A tryptophan sits between two cysteines in a loop of the target, a Post-SET domain-containing protein from Mucoromycota. The site around it is mostly loops, with a glutamate on a nearby strand, and the binder is a nanobody. None of these nanobodies has been made or assayed, so every structure and binding effect is a prediction.

Target sequence: MPATYTKEDTITDAEAVKKAYKPTHPGLFEVVYAEGSFNSELVASKDYKKDEVIVVVEGTTPGPKKYTSVQVSRDLHIELNSDLVFLNHSCDPSVSLDTDKMQLIANRDIKKGGPLTFFYPSSEWEMDQSFPCWCGAEKCSKSIQGAKYLSAETMDRYYVTSHIRELLNERGPEAAVAPPKKTT

Starting nanobody: QVQLVETGGGLVQPGGSLRLSCTASGFLFEDYVMNWVRQAPGKGLEWLSGISGSGGNTYYADSVKGRFTISRDNAKNTLYLQMNSLQPDDTAVYFCARNVAGGGYLAFNYWGQGTQVTVSS

This is the structural model for those sequences.
Amino acid sequence: MPATYTKEDTITDAEAVKKAYKPTHPGLFEVVYAEGSFNSELVASKDYKKDEVIVVVEGTTPGPKKYTSVQVSRDLHIELNSDLVFLNHSCDPSVSLDTDKMQLIANRDIKKGGPLTFFYPSSEWEMDQSFPCWCGAEKCSKSIQGAKYLSAETMDRYYVTSHIRELLNERGPEAAVAPPKKTT
Amino acid sequence: QVQLVETGGGLVQPGGSLRLSCTASGFLFEDYVMNWVRQAPGKGLEWLSGISGSGGNTYYADSVKGRFTISRDNAKNTLYLQMNSLQPDDTAVYFCARNVAGGGYLAFNYWGQGTQVTVSS
């Protein structure tokens, strides 16, 4: 029976968690746990050069669309089942997640201790839940809703997986109109 | 080990100015959005200002826009807050806070101990 991976999103004692923590990919990257909810992040455990394949993603399982899963085709989401689930979104991402080859690739030179982040719309057509973005990137999209709601021009600035490229071609160059926010 | 240490707080009269500093260590400072947050006596936390890793983009809460200026010096691993036209309502403990990598939700994963600012006659 394969081991079950559980993402711990709320941390009450970061020192205790750090002491017990065993990285799923020792020597490649590790989670930096921080107290509070959703405060943890993934950082490089060594230097990477631009275009280096950091890891081949293995051990995934099919699962429903949710915040821990990744869309890998038009109709399929997977659970990453590893520390890779701590890859946060950035509009100036340090890495790309290639869901066709199942590889994590450096977009630029990354120093040991540097954060690993990818552009979520590169693989996700519609986010399960959109969120405001505070990544600080110069051309930050400010609201991350999935590739459906971004122009082809915007998407051309990023690596984009094949299923997203296909869906963009079918949609056309202009962003879809986001549904109006309901209550609140 | 991530550390953020604020300095520069103190007592100042209404209308006065003060400059806060936050010295960072234990992480690649230039890779992170940094923020100032304050807590007035008996109140909750109030986000004041944020600055991108490069320093190229700055953000301000309406309550401080035009009076406060955030900046950073990445060579010195130091974040700054210049506070002008201070009023008694600005009395608070001021915290330096680091954004979680990637910038999803408003999630500040490391905080300094804070520095007290008191605006009083």

Numbering runs sequentially along each chain and follows no antibody scheme. Each variant is built on and compared with the reference, the best design so far.

## Variant 1: G102P

Proline replaces G102, a CDR3 glycine that grazes target N88, H89, S90, T117 and C135. The variant underperforms badly in silico and has no reliable pose. Proline's ring probably demands space or a backbone shape that this spot cannot supply.

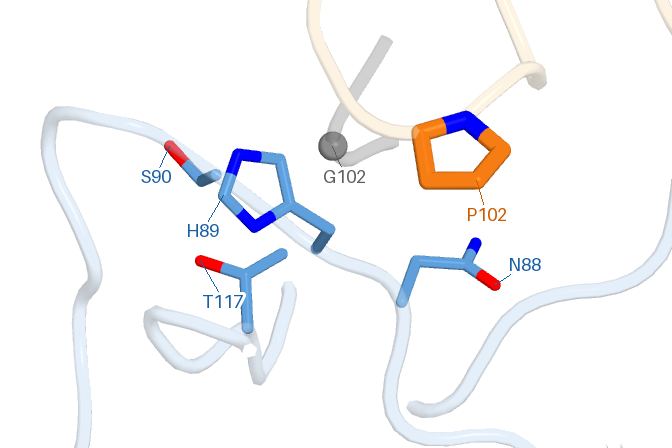
G102P laid onto the earlier design's pose, with the old residue in gray, the new in orange, and target N88, H89, S90 and T117 in blue. Here and below, any dashes link polar atoms that lie close in one sampled model; the description keeps to bonds found in a majority of the models.

## Variant 2: G104P

Further along CDR3, G104 brushes the target stretch from F131 to W134. With proline here, the design holds level in silico, and the reference is unchanged. P104 rests against target N88 and F131, suggesting that glycine's flexibility is dispensable at this position.

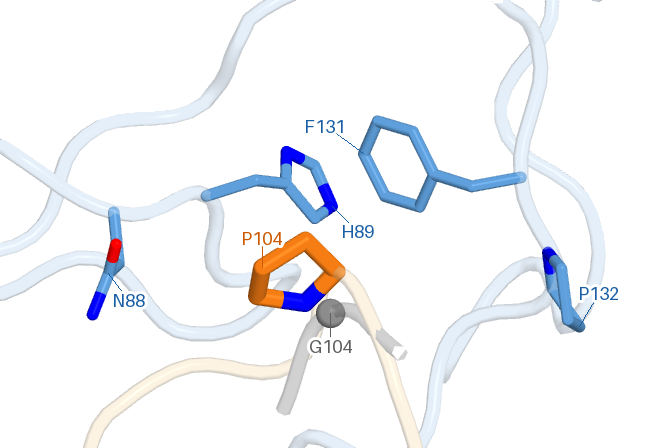
G104P beside target N88, H89, F131 and P132.

## Variant 3: G104F

The same lightly engaged glycine becomes phenylalanine. This variant outperforms the reference in silico and takes its place. F104 lies against target F38 and F131, and likely covers aromatic surface that glycine and proline are too small to bury.

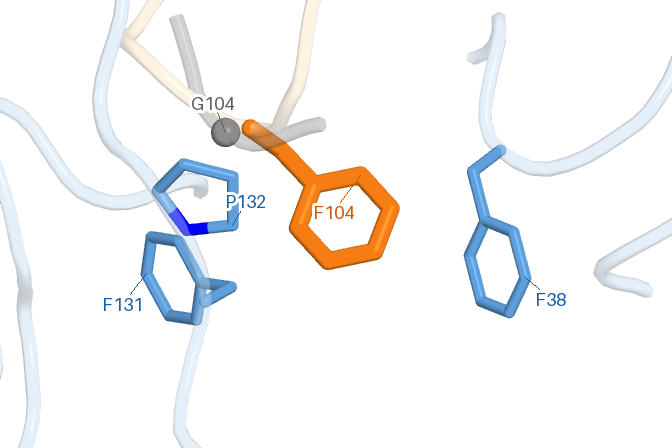
G104F with target F38, F131 and P132.

## Variant 4: Y32M

In CDR1, Y32 hydrogen-bonds to target E41 and leans on both E41 and P115. Methionine in its place underperforms in silico. No dependable pose emerges, plausibly because methionine has neither the hydroxyl for the glutamate nor a flat ring for the proline.

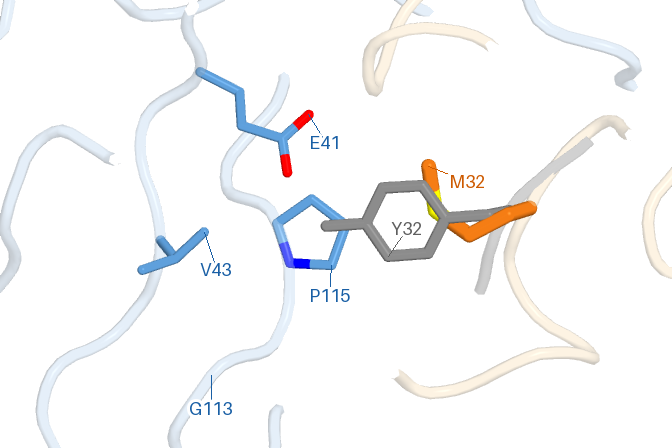
Y32M near target E41, V43, G113 and P115.

## Variant 5: V100A

Alanine shortens V100, the CDR3 residue nestled against target N39. In silico, the variant underperforms. A100 still meets N39, but contacts shift elsewhere: binder N57 gains a hydrogen bond to the backbone of target A137, and binder Y105 replaces L106 against target W134. Valine's bulk may help keep the loop seated.

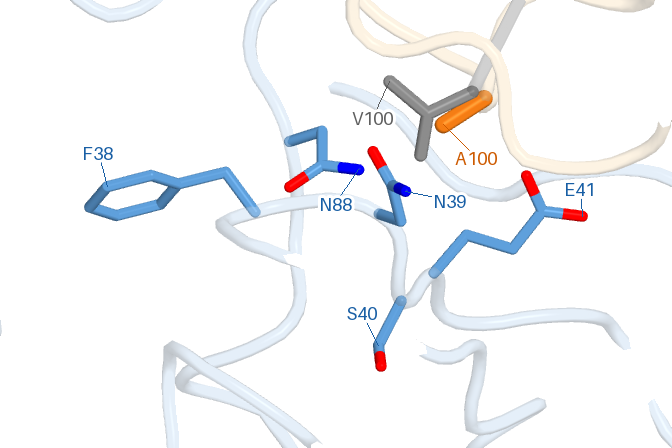
V100A among target F38, N39, S40, E41 and N88.

## Variant 6: V100K

Lysine now replaces that valine beside target N39. It underperforms by a wide margin in silico, leaving the binding mode uncertain. A long, charged side chain probably fits poorly where a compact, nonpolar one sat.

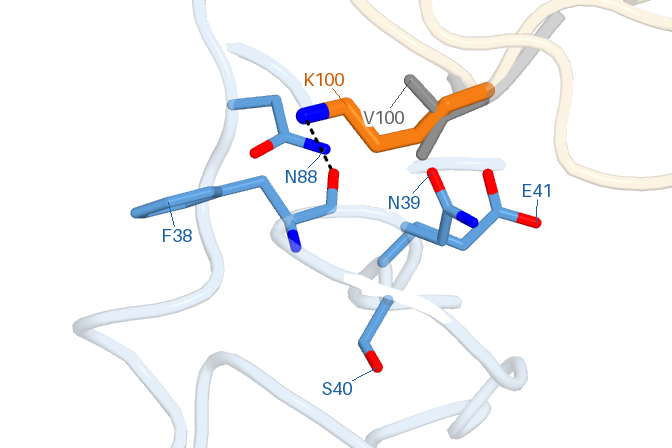
V100K among target F38, N39, S40, E41 and N88.

## Variant 7: L106Y

L106 in CDR3, which lies against target W134, becomes tyrosine. The result is a near tie in silico, so leucine stays. Y106 also contacts the tryptophan, and its ring apparently adds little to what leucine provides.

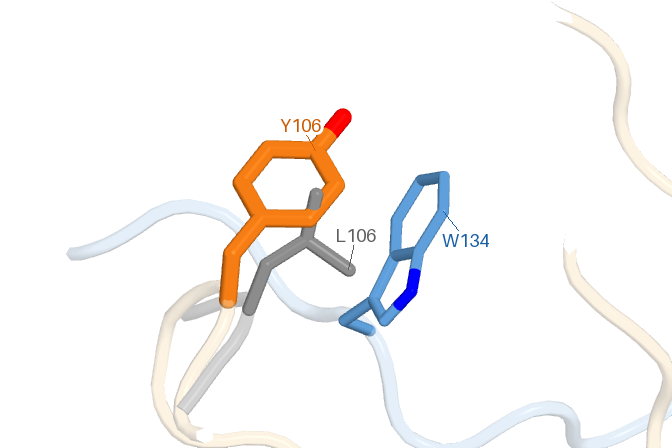
L106Y next to target W134.

## Variant 8: N99Q

This substitution adds a methylene to N99, a CDR3 residue that only just reaches target W134. The longer amide outperforms in silico and joins F104 in the reference. Q99 hydrogen-bonds to the W134 backbone, probably thanks to its extra reach. Elsewhere, binder N57 gains a hydrogen bond to the backbone of target A137, while binder A101 loses its packing against target E41.

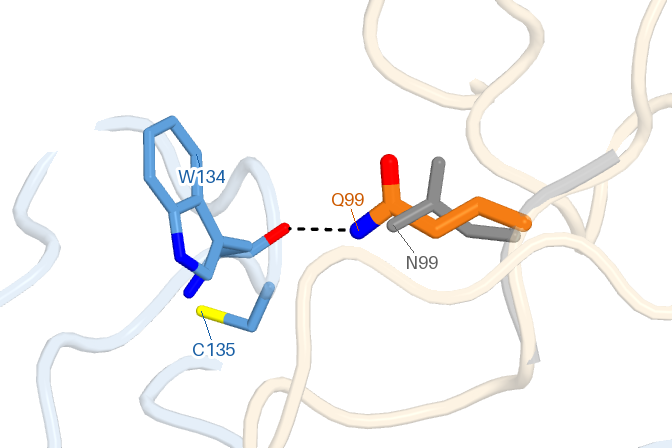
N99Q with target W134 and C135.

## Variant 9: G103Y

Tyrosine replaces G103 in CDR3, whose backbone hydrogen-bonds to the backbones of target H89 and W134. The variant underperforms severely in silico and cannot be placed with confidence. Such a close approach between main chains likely leaves no room for an aromatic ring.

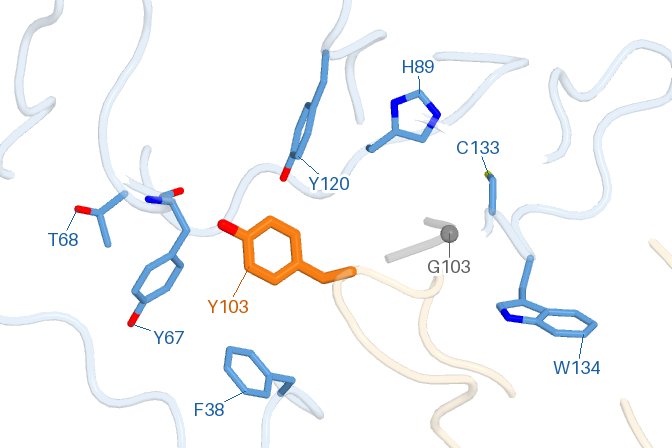
G103Y laid onto the earlier design's pose, amid target F38, Y67, T68, H89, Y120, C133 and W134.

## Variant 10: N57I

In the reference, CDR2 residue N57 hydrogen-bonds to the backbone of target G136 and A137 and touches E138. Substituting isoleucine gives a design that outperforms in silico and is carried forward. I57 keeps the packing against E138 but gives up the hydrogen bonds, so the contacts alone do not explain the gain. Perhaps those bonds barely repay the cost of stripping water from the amide.

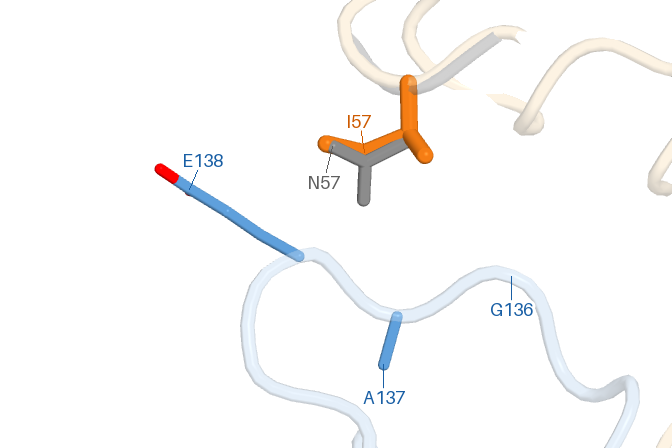
N57I alongside target G136, A137 and E138.

## Variant 11: R98Y

R98, at the base of CDR3, forms a salt bridge with target E41. Tyrosine here greatly underperforms in silico. There is no trustworthy pose, and the likely cause is the loss of the glutamate's positive partner.

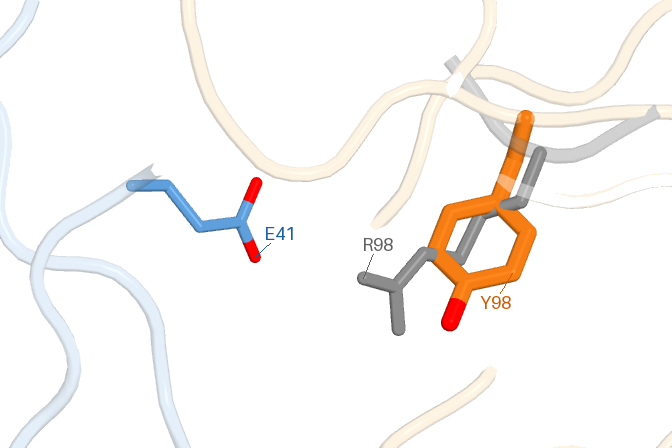
R98Y laid onto the earlier design's pose, opposite target E41.

## Variant 12: V100H

Histidine takes the place of V100, the CDR3 contact with target N39. In silico it underperforms heavily, with no settled pose. Taken with alanine and lysine, this suggests a snug fit around valine, which a smaller residue underfills and larger, more polar ones disrupt.

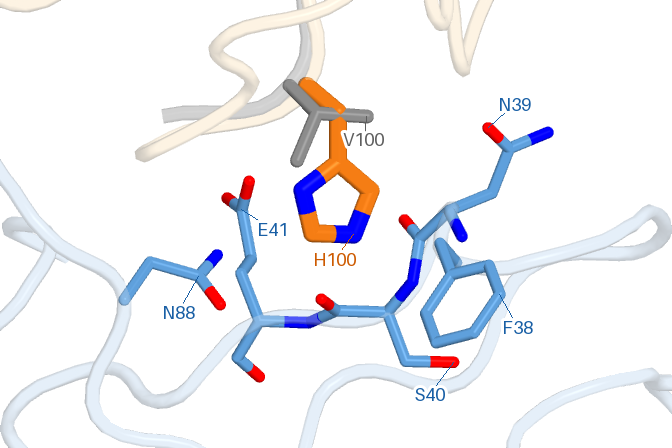
V100H laid onto the earlier design's pose, among target F38, N39, S40, E41 and N88.

## Variant 13: S52N

In CDR2, S52 makes only glancing contact with target G136. Asparagine at this position outperforms serine in silico and enters the reference. N52 presses against G136 and hydrogen-bonds to its backbone, so the longer side chain seems to close a gap.

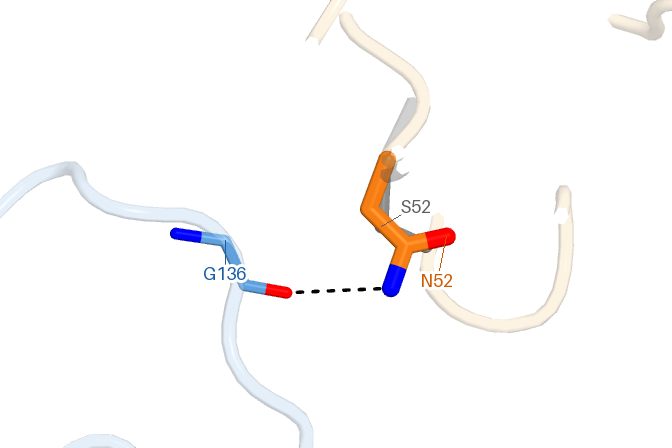
S52N beside target G136.

## Variant 14: L28E

Glutamate replaces L28, a CDR1 residue resting on target K111 and G113. The variant underperforms sharply in silico, and its pose is unresolved. Although a lysine might seem to invite an acid, leucine probably uses the hydrocarbon part of that side chain, where a carboxylate would be costly to bury.

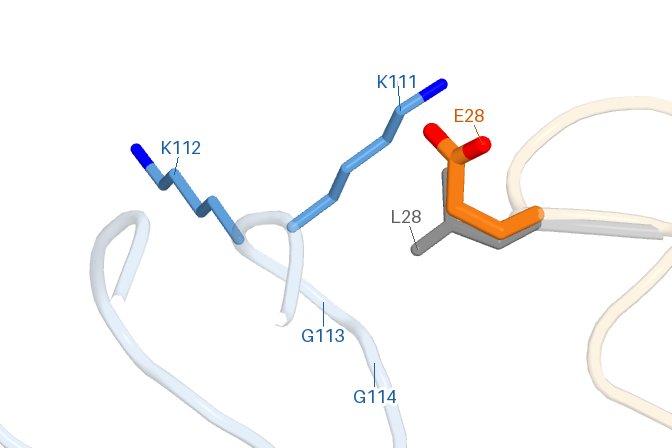
L28E laid onto the earlier design's pose, near target K111, K112, G113 and G114.

## Variant 15: L106I

The CDR3 leucine against target W134 is exchanged for its isomer, isoleucine. This design underperforms in silico. I106 still touches W134, but binder N109 loses its hydrogen bond to target E41. Unlike leucine and tyrosine, isoleucine branches right beside the backbone, which may nudge the loop out of position.

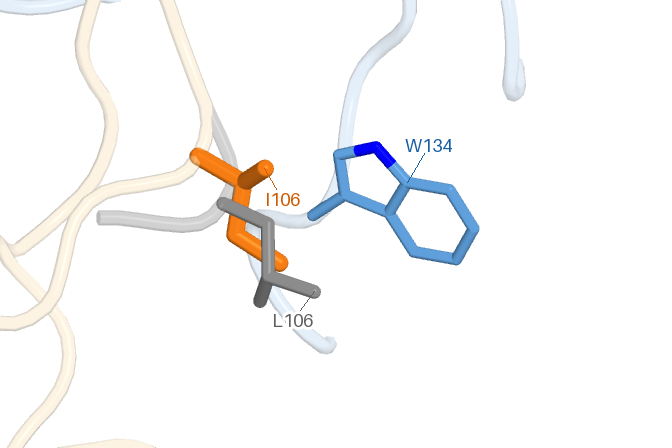
L106I next to target W134.

## Variant 16: N109D

N109 in CDR3 sits against target N39 and hydrogen-bonds to its backbone and to target E41. With aspartate instead, the variant underperforms drastically in silico and yields no credible pose. The shape is nearly the same, so the likely trouble is replacing a hydrogen-bond donor with a negative charge beside E41.

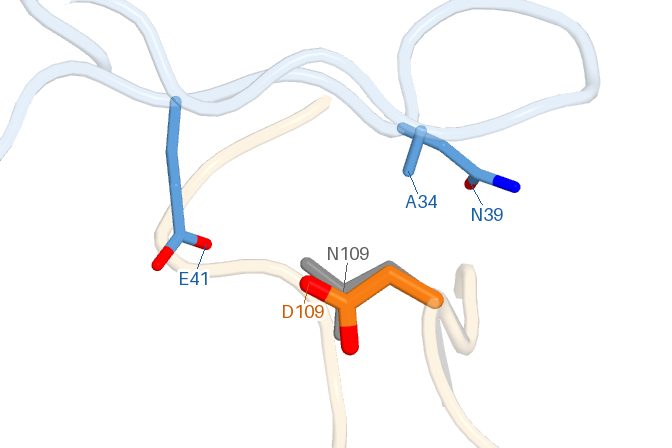
N109D laid onto the earlier design's pose, with target A34, N39 and E41.

## What the predictions favor

The best design is variant 13, which carries S52N, N57I, N99Q and G104F. It far outperforms the starting nanobody in silico, and its interface is predicted with confidence.

Final nanobody: QVQLVETGGGLVQPGGSLRLSCTASGFLFEDYVMNWVRQAPGKGLEWLSGINGSGGITYYADSVKGRFTISRDNAKNTLYLQMNSLQPDDTAVYFCARQVAGGFYLAFNYWGQGTQVTVSS

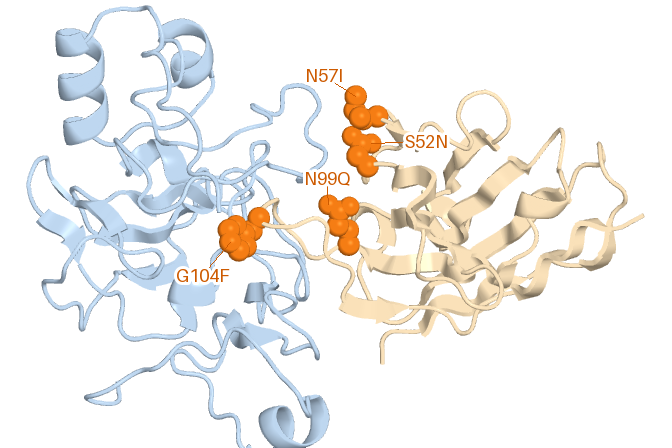
The whole final complex, with the target in pale blue, the binder in pale orange, and side chains that differ from the start as orange spheres.

Around target E41, the predictions favor a positive charge and hydrogen-bond donors, supplied by binder R98, Y32 and N109. Along the target backbone at W134 and G136, they favor amides long enough to reach it, as binder Q99 and N52 do.

The preferred packing is nonpolar: an aromatic ring at binder position 104 for target F38 and F131, isoleucine at 57 against target E138, leucine at 28 against target K111, and valine at 100 against target N39. Either leucine or tyrosine at binder position 106 suits target W134.

Binder positions 102 and 103 are best left as glycine among the residues tried. The predictions argue against proline at 102, a bulky ring at 103, resizing 100, isoleucine at 106, acids at 28 or 109, and removing the side chains that bond to target E41.